# Redesigning a minibinder against tropinesterase

The target was tropinesterase from Hyphomicrobiales.

Target sequence: MVEPISQELFLALKRTALLPNGLRFSYVEMGDPNGVPVLLLHGFTDSARSWSLVAPYLATGFRLIAPDLRGHGDSDKPEGCYTIPEMANDVRFLIEVLGLAPTHVVGHSLGGRLAQAVAERWPHIIGRIVLVSTSATLRERRGWLWENIQMLRDPIDPGSAFMREWCCGAVPVDEVFLAYARRESAAVPSRIWHSIYYEQLAYDPSPLLQDISTATLILRGEEDLIATEEHQENMREAIAGAEFISLPGHGHNPHWEDPEKLAALIATFLGRS

Starting binder: SDDDLDEEQKEDVEPVAEYVKDNHKHWTEDQGEEKVLNILKNFLTPEQLEKAKPFIKAFIKFLREEDQ

Predicted starting complex, target first:
């Protein structure tokens, strides 16, 4: 029997870790405390809560660790230094402090870029990786996200049209979860929205992808307008032996849209020996 | 240089200059140039990028000297 995690009480699950670089990270531990470690990395402007719908279905046999990344949720929000390599270093430090090595890593969007960076730089501290709704590079063609990012000003309204479109699913998503997700995204200061957005545009790991030898599963919703089919194809071709699963009817947030299905795909891949 | 940019490109480039002003103190000159070029290739042609390189270098160098 799968017990859902209360969205109202989710904050009470958070713990704190002090990283060697002086940053204080908030994280949630879920699942089996004696299970195989799995680090769950949220996307741009999300938080550890992003995994709350998946975690109950993934809990058997896995010790799930979901941090708030720098600048997000209840983790420290330093001035500057929001590069992908620096944020990947935070992930490596968290693995070290919590004694998780070797750990599997599941990364969504921004978190998927961090998972790729960690796999490239420190393959010995990770097991398998699962890349959800992500790409190696971010390419803009003057679009909806670019335009809305430029207009952001503090305080960001969690009820705005932009927030409703940003935190949504291609299919209905639990409305209580979405209300909390939108408030948490809106709580990210506009300077950090801008910094991380531009740092993602500035980051090009293309020459390094072929160095990823880690067993990799790539999951993409067919309706995903951010992690496009072209970007997925480039990752698949560069990462040797990567497996790919297309998710018909799903968009950018399949872990919100069908958490049971997504957990089953993750568990199947991570359970292989 | 900038005369080659259409109106949409000028609007796209202006926020990049603000990003550089806000963040350059965390970068070496080479890191700054690489970052700006990676961002601008989303909006500029390869020919426009080549023309922009010396201005990008000069801009970052100017900002770093001003901070000293």
């Amino acid at each position: 029997m799968v017990e859902p995690i209360s969205q109202e009480l989710f904050l009470a699950l958070k713990r704190t870790a002090l990283l060697p670089n002086g940053l204080r990270f908030s994280y949630v531990e879920m699942g089996d405390p004696n299970g195989v470690p799995v680090l769950l990395l949220h996307g741009f402007t999300d938080s550890a809560r992003s995994w709350s719908l998946v975690a109950p279905y993934l809990a058997t046999g896995f010790r799930l660790i979901a941090p708030d990344l720098r600048g997000h949720g209840d983790s420290d929000k330093p001035e500057g230094c929001y590069t992908i390599p620096e944020m990947a270093n935070d992930v490596r430090f968290l693995i070290e402090v919590l004694g998780l090595a070797p750990t599997h890593v599941v990364g969504h969007s921004l978190g998927g870029r961090l998972a790729q960076a960690v796999a490239e730089r420190w393959p010995h501290i990770i097991g398998r990786i699962v890349l959800v709704s992500t790409s190696a590079t971010l390419r803009e063609r003057r679009g909806w996200l670019w335009e809305n990012i430029q207009m952001l000003r503090d305080p960001i309204d969690p009820g705005s049209a932009f927030m409703r479109e940003w935190c949504c699913g291609a299919v209905p998503v639990d409305e209580v979860f979405l209300a909390y997700a939108r408030r948490e995204s809106a709580a990210v200061p506009s300077r950090i929205w801008h910094s991380i957005y531009y740092e993602q545009l500035a980051y090009d790991p293309s020459p390094l992808l072929q160095d990823i030898s880690t067993a990799t599963l790539i999951l993409r919703g067919e309706e995903d307008l951010i992690a496009t089919e072209e970007h997925q194809e480039n990752m698949r071709e560069a990462i040797a032996g990567a497996e790919f699963i297309s998710l018909p009817g799903h968009g950018h947030n399949p872990h919100w849209e069908d958490p049971e299905k997504l957990a089953a795909l993750i568990a199947t891949f991570l359970g292989r020996s | 240089s900038d005369d080659d940019l259409d109106e949409e490109q000028k609007e796209d480039v202006e926020p990049v200059a603000e990003y550089v002003k806000d963040n350059h103190k965390h970068w070496t000159e080479d890191q700054g140039e690489e970052k700006v070029l990676n961002i601008l290739k989303n909006f500029l042609t390869p020919e426009q990028l080549e023309k922009a390189k010396p201005f990008i270098k000069a801009f970052i160098k100017f900002l770093r000297e001003e901070d000293q």

All structures and outcomes described here were computed predictions, and none was checked by experiment.

## Trial 1: K35R

With K35R, the binder was predicted to bind more tightly than the starting design. The lysine, on the binder's second helix, formed a salt bridge with target E199 and rested against A202, and the arginine did the same. Its broader charged group may have fitted better, but the contacts did not clearly explain the gain. Elsewhere, binder P15 shifted from target Q150 to Y198, and binder Y19 reached target A202. This design became the template, the best so far and the basis for further changes.

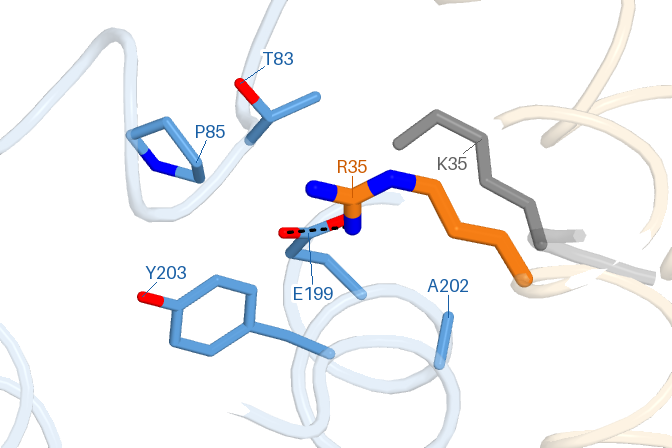
K35R near target E199 and A202, with the old side chain in gray, the new one in orange and target residues in blue. Here and below, any dashes link polar atoms that lie close in one sampled model; the text counts only contacts that most of the models share.

## Trial 2: E11K

For E11K, the computed verdict on binding was neutral. Binder E11, on the first helix, only grazed target R142 and W146, and the lysine made no lasting contact. The position was probably too peripheral for a charge reversal to matter, and the template stayed as it was.

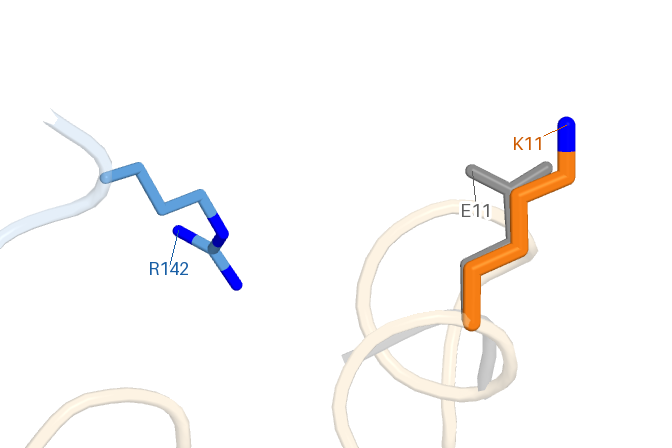
E11K beside target R142.

## Trial 3: E8A+Y19N

The predicted effect of E8A+Y19N on binding was unfavorable. Binder E8 had held target R142 through a salt bridge and a backbone hydrogen bond. Binder Y19 had lain against target Y198, E199 and A202, hydrogen bonding to E199. After the changes, the binder could not be placed reliably. Losing either the charge or the aromatic ring could have been responsible, and neither change was kept.

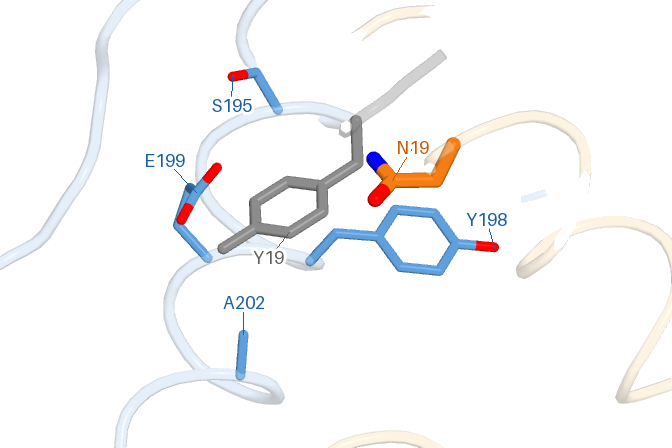
Y19N with target S195, Y198, E199 and A202.

## Trial 4: P15T+N38L

P15T+N38L was modelled as a regression from the template. Binder P15 had touched target Y198, while binder N38 had hydrogen bonded to the backbone of target A202. A leucine side chain cannot make that bond, which offered one explanation, but the variant's position on the target was too uncertain to interpret. Both changes were dropped.

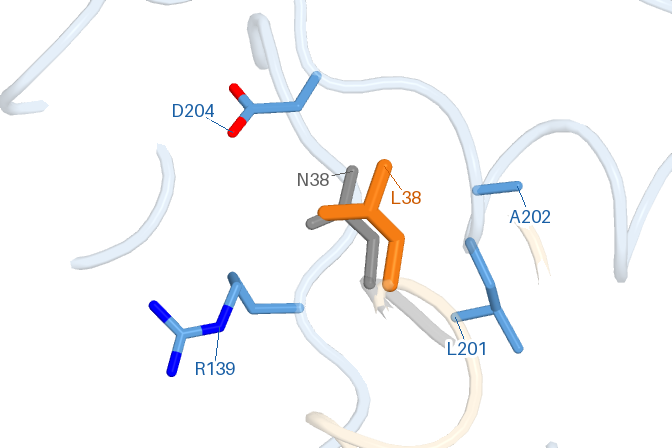
N38L among target R139, L201, A202 and D204.

## Trial 5: E18Y+N42L

Predicted binding after E18Y+N42L was weaker. Binder position 18 had no stable contact with either side chain. Binder N42 had hydrogen bonded to the backbone of target E140, whereas the leucine leaned on target L201 and made a backbone hydrogen bond with R141. The likelier cause was therefore the loss of an amide suited to the backbone of this target loop, although N42L was not tested alone. The template was retained.

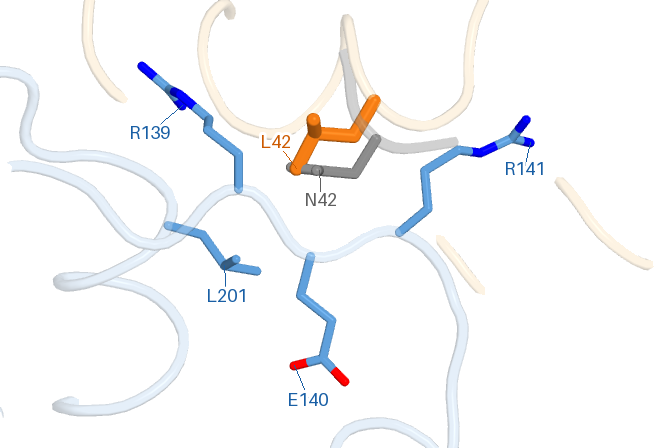
N42L beside target R139, E140, R141 and L201.

## Trial 6: D12N+E18R

With D12N+E18R, the binder was expected to bind about as tightly as the template. Binder D12 gave up its salt bridge to target R142, and the asparagine settled against W146. Binder R18 only brushed target R191, while binder F43 gained contact with target L201. Either the salt bridge was dispensable or the new packing offset its loss. The changes were not carried forward.

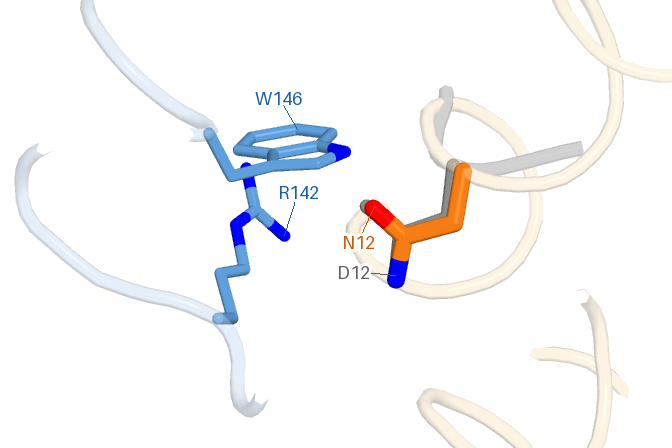
D12N with target R142 and W146.

## Trial 7: D12W+N38Y

For D12W+N38Y, the computed verdict was strongly unfavorable. Large rings replaced the small polar side chains that had paired with target R142 and the backbone of A202, and no dependable binding arrangement emerged. Since removing the charge of binder D12 had been tolerated in trial 6, crowding at either site or loss of the N38 hydrogen bond seemed more plausible. The pair was discarded.

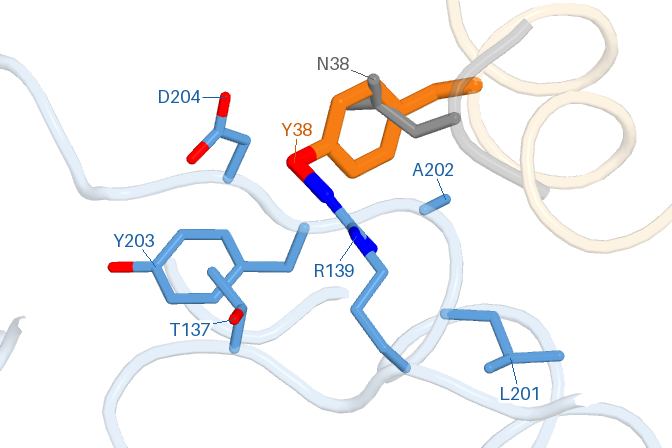
N38Y among target R139, L201, A202, Y203 and D204.

## Trial 8: E8R+E18Q

The predicted effect of E8R+E18Q was neutral. Binder R8 still lay against target R142, now with like charges close together, but found a new salt bridge to target E147. Binder D12 also gained packing and a hydrogen bond with target W146, while binder Q18 remained unengaged. The gains and losses may have cancelled, and the template stood.

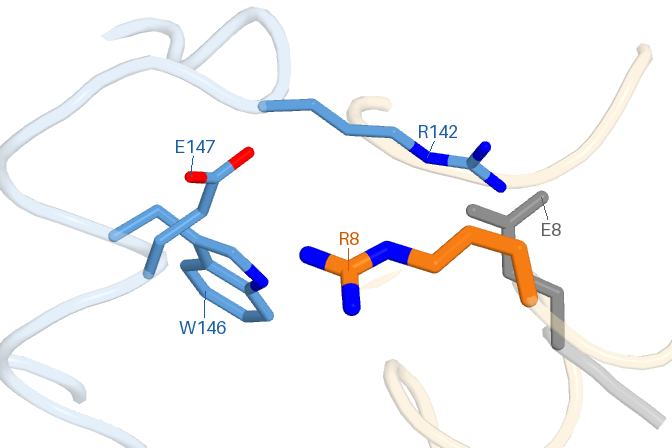
E8R near target R142, W146 and E147.

## Trial 9: P15Y+H26W

P15Y+H26W was modelled as a large improvement on the template. Both changes lay on the binder's first helix. Where P15 had touched target Y198, the tyrosine lay against target W146 and Q150. Where H26 had met only target C81, the tryptophan spread across E79, G80 and C81 in the same loop. Binder N23 gained a hydrogen bond to target S195, although binder Y19 lost its contacts with target E199 and A202.

The larger rings probably buried more surface, and removing a proline may also have steadied the helix. Neither change could be credited alone, and both entered the template.

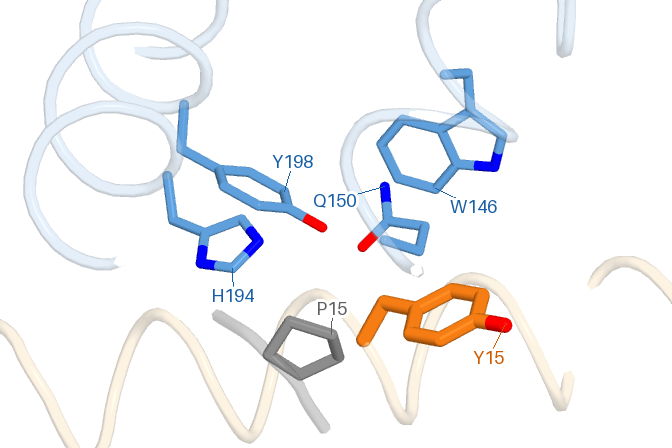
P15Y with target W146, Q150, H194 and Y198.

## Trial 10: F43K

Predicted binding after F43K was weaker. Binder F43, on the second helix, had nestled against target E140, R142 and W146. The lysine still touched W146 and hydrogen bonded to the E140 backbone, but binder N42 lost its own bond to that backbone. A new salt bridge from binder E11 to target R142 evidently did not compensate. The site appeared to prefer a flat, nonpolar ring to a flexible positive side chain, and F43 stayed.

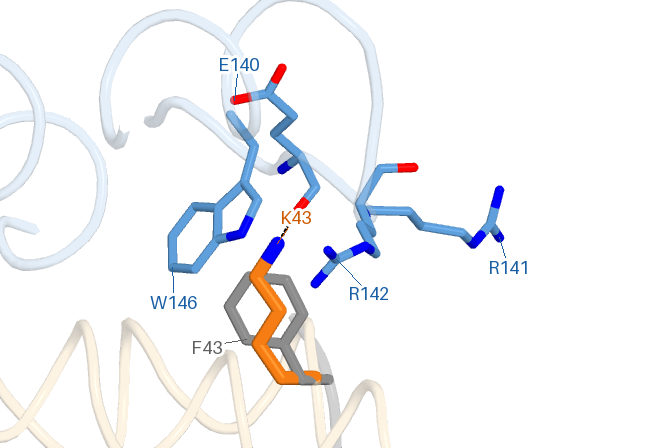
F43K beside target E140, R141, R142 and W146.

## Trial 11: Y19D+N42D

With Y19D+N42D, the binder was predicted to bind less tightly. Binder D19 still touched target Y198, but had far less surface to offer than tyrosine. Binder D42 formed a salt bridge with target R139 in place of the hydrogen bond to the E140 backbone, perhaps because aspartate lacks the amide's hydrogen bond donor. Either change could have done the harm, and neither was kept.

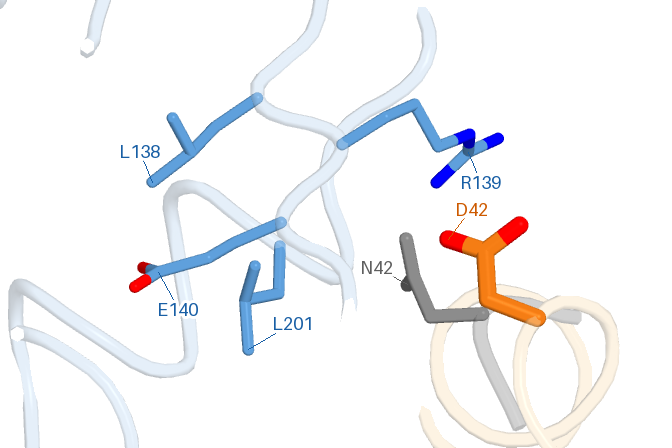
N42D near target L138, R139, E140 and L201.

## Trial 12: K25R

For K25R, the computed verdict was neutral. Binder K25, late in the first helix, had formed a salt bridge with target E79, which the arginine scarcely reached. That bridge probably contributed little, as is common for charge pairs exposed to water. The template kept its lysine.

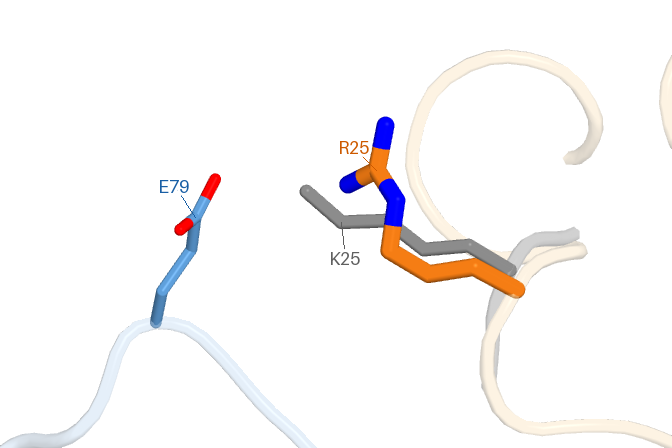
K25R beside target E79.

## Trial 13: E8Q+R35P

The predicted effect of E8Q+R35P was favorable. Binder Q8 rested on target R142 as the glutamate had. Binder P35 lost the arginine's salt bridge to target E199 and its contact with T83, and only skimmed A202. Meanwhile, binder Y19 regained its hydrogen bond to target E199 and added another to the S195 backbone, while binder N23 let go of S195.

Proline usually strains a helix, so the gain was surprising. Removing the long arginine may have freed E199 for Y19, although both had reached it after trial 1, and E8Q could also have contributed. Both changes joined the template.

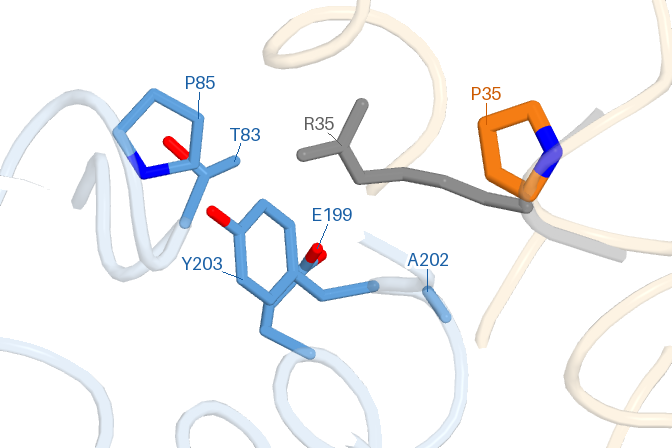
R35P near target T83, E199 and A202.

## Trial 14: Y19I+W27Y

Y19I+W27Y was modelled as a large regression from the template. Binder I19 kept contact with target Y198 but lost the tyrosine's packing and hydrogen bonds at S195 and E199. In the binder's loop, Y27 preserved the tryptophan's hydrogen bond to target E199 and added contact with T83. Binder D12 also lost its hydrogen bond to target W146. The contacts pointed toward Y19I as the more damaging change without proving it, and both were rejected.

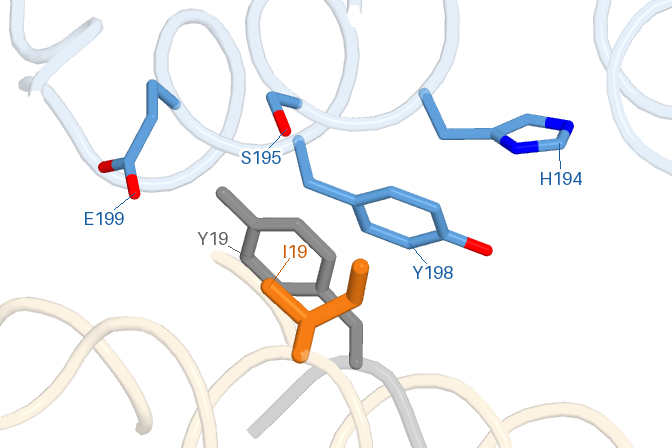
Y19I with target H194, S195, Y198 and E199.

## The resulting design

The best design came from trial 13. It carried E8Q+P15Y+H26W+K35P relative to the start and was predicted to bind far better, with a confidently modelled interface.

Final binder: SDDDLDEQQKEDVEYVAEYVKDNHKWWTEDQGEEPVLNILKNFLTPEQLEKAKPFIKAFIKFLREEDQ

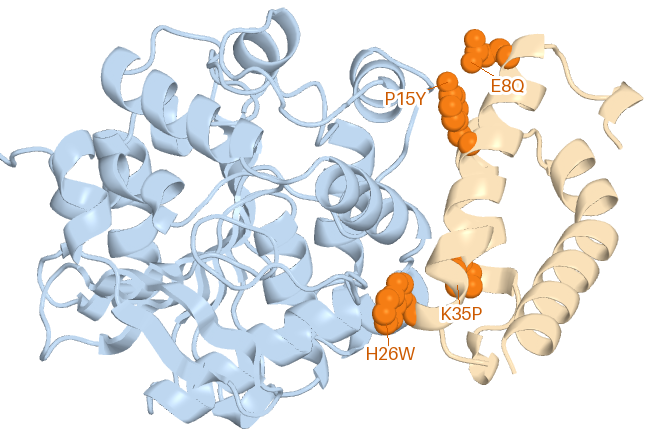
The final complex, with the target in pale blue, the binder in pale orange and side chains that differ from the start as orange spheres.

## What this target wants from a binder

The predictions favored aromatic side chains spread across the site: binder Y15 against target W146 and Q150, binder W26 over target G80 and C81, and binder F43 against target E140 and W146. Binder Y19 combined a ring against target Y198 with hydrogen bonds to S195 and E199. Binder W27 also bonded to E199, and binder I39, never varied, supplied nonpolar contact with target Y198, L201 and A202.

They also favored small amides facing exposed backbone, with binder N38 bonding to target A202 and binder N42 to target E140. Every variant that replaced Y19, N38 or N42 fared worse, though always alongside another change. The predictions argued against those replacements, against lysine at 43, and against bulky rings at 12 and 38 together.

Salt bridges seemed less important. Binder positions 8, 11, 12 and 35 accepted changes of charge, and the bridge from 25 was expendable, whereas new bridges did not rescue variants that had lost a ring or a backbone hydrogen bond. Overall, the predictions favored aromatic packing and well-placed hydrogen bonds over additional charge pairs.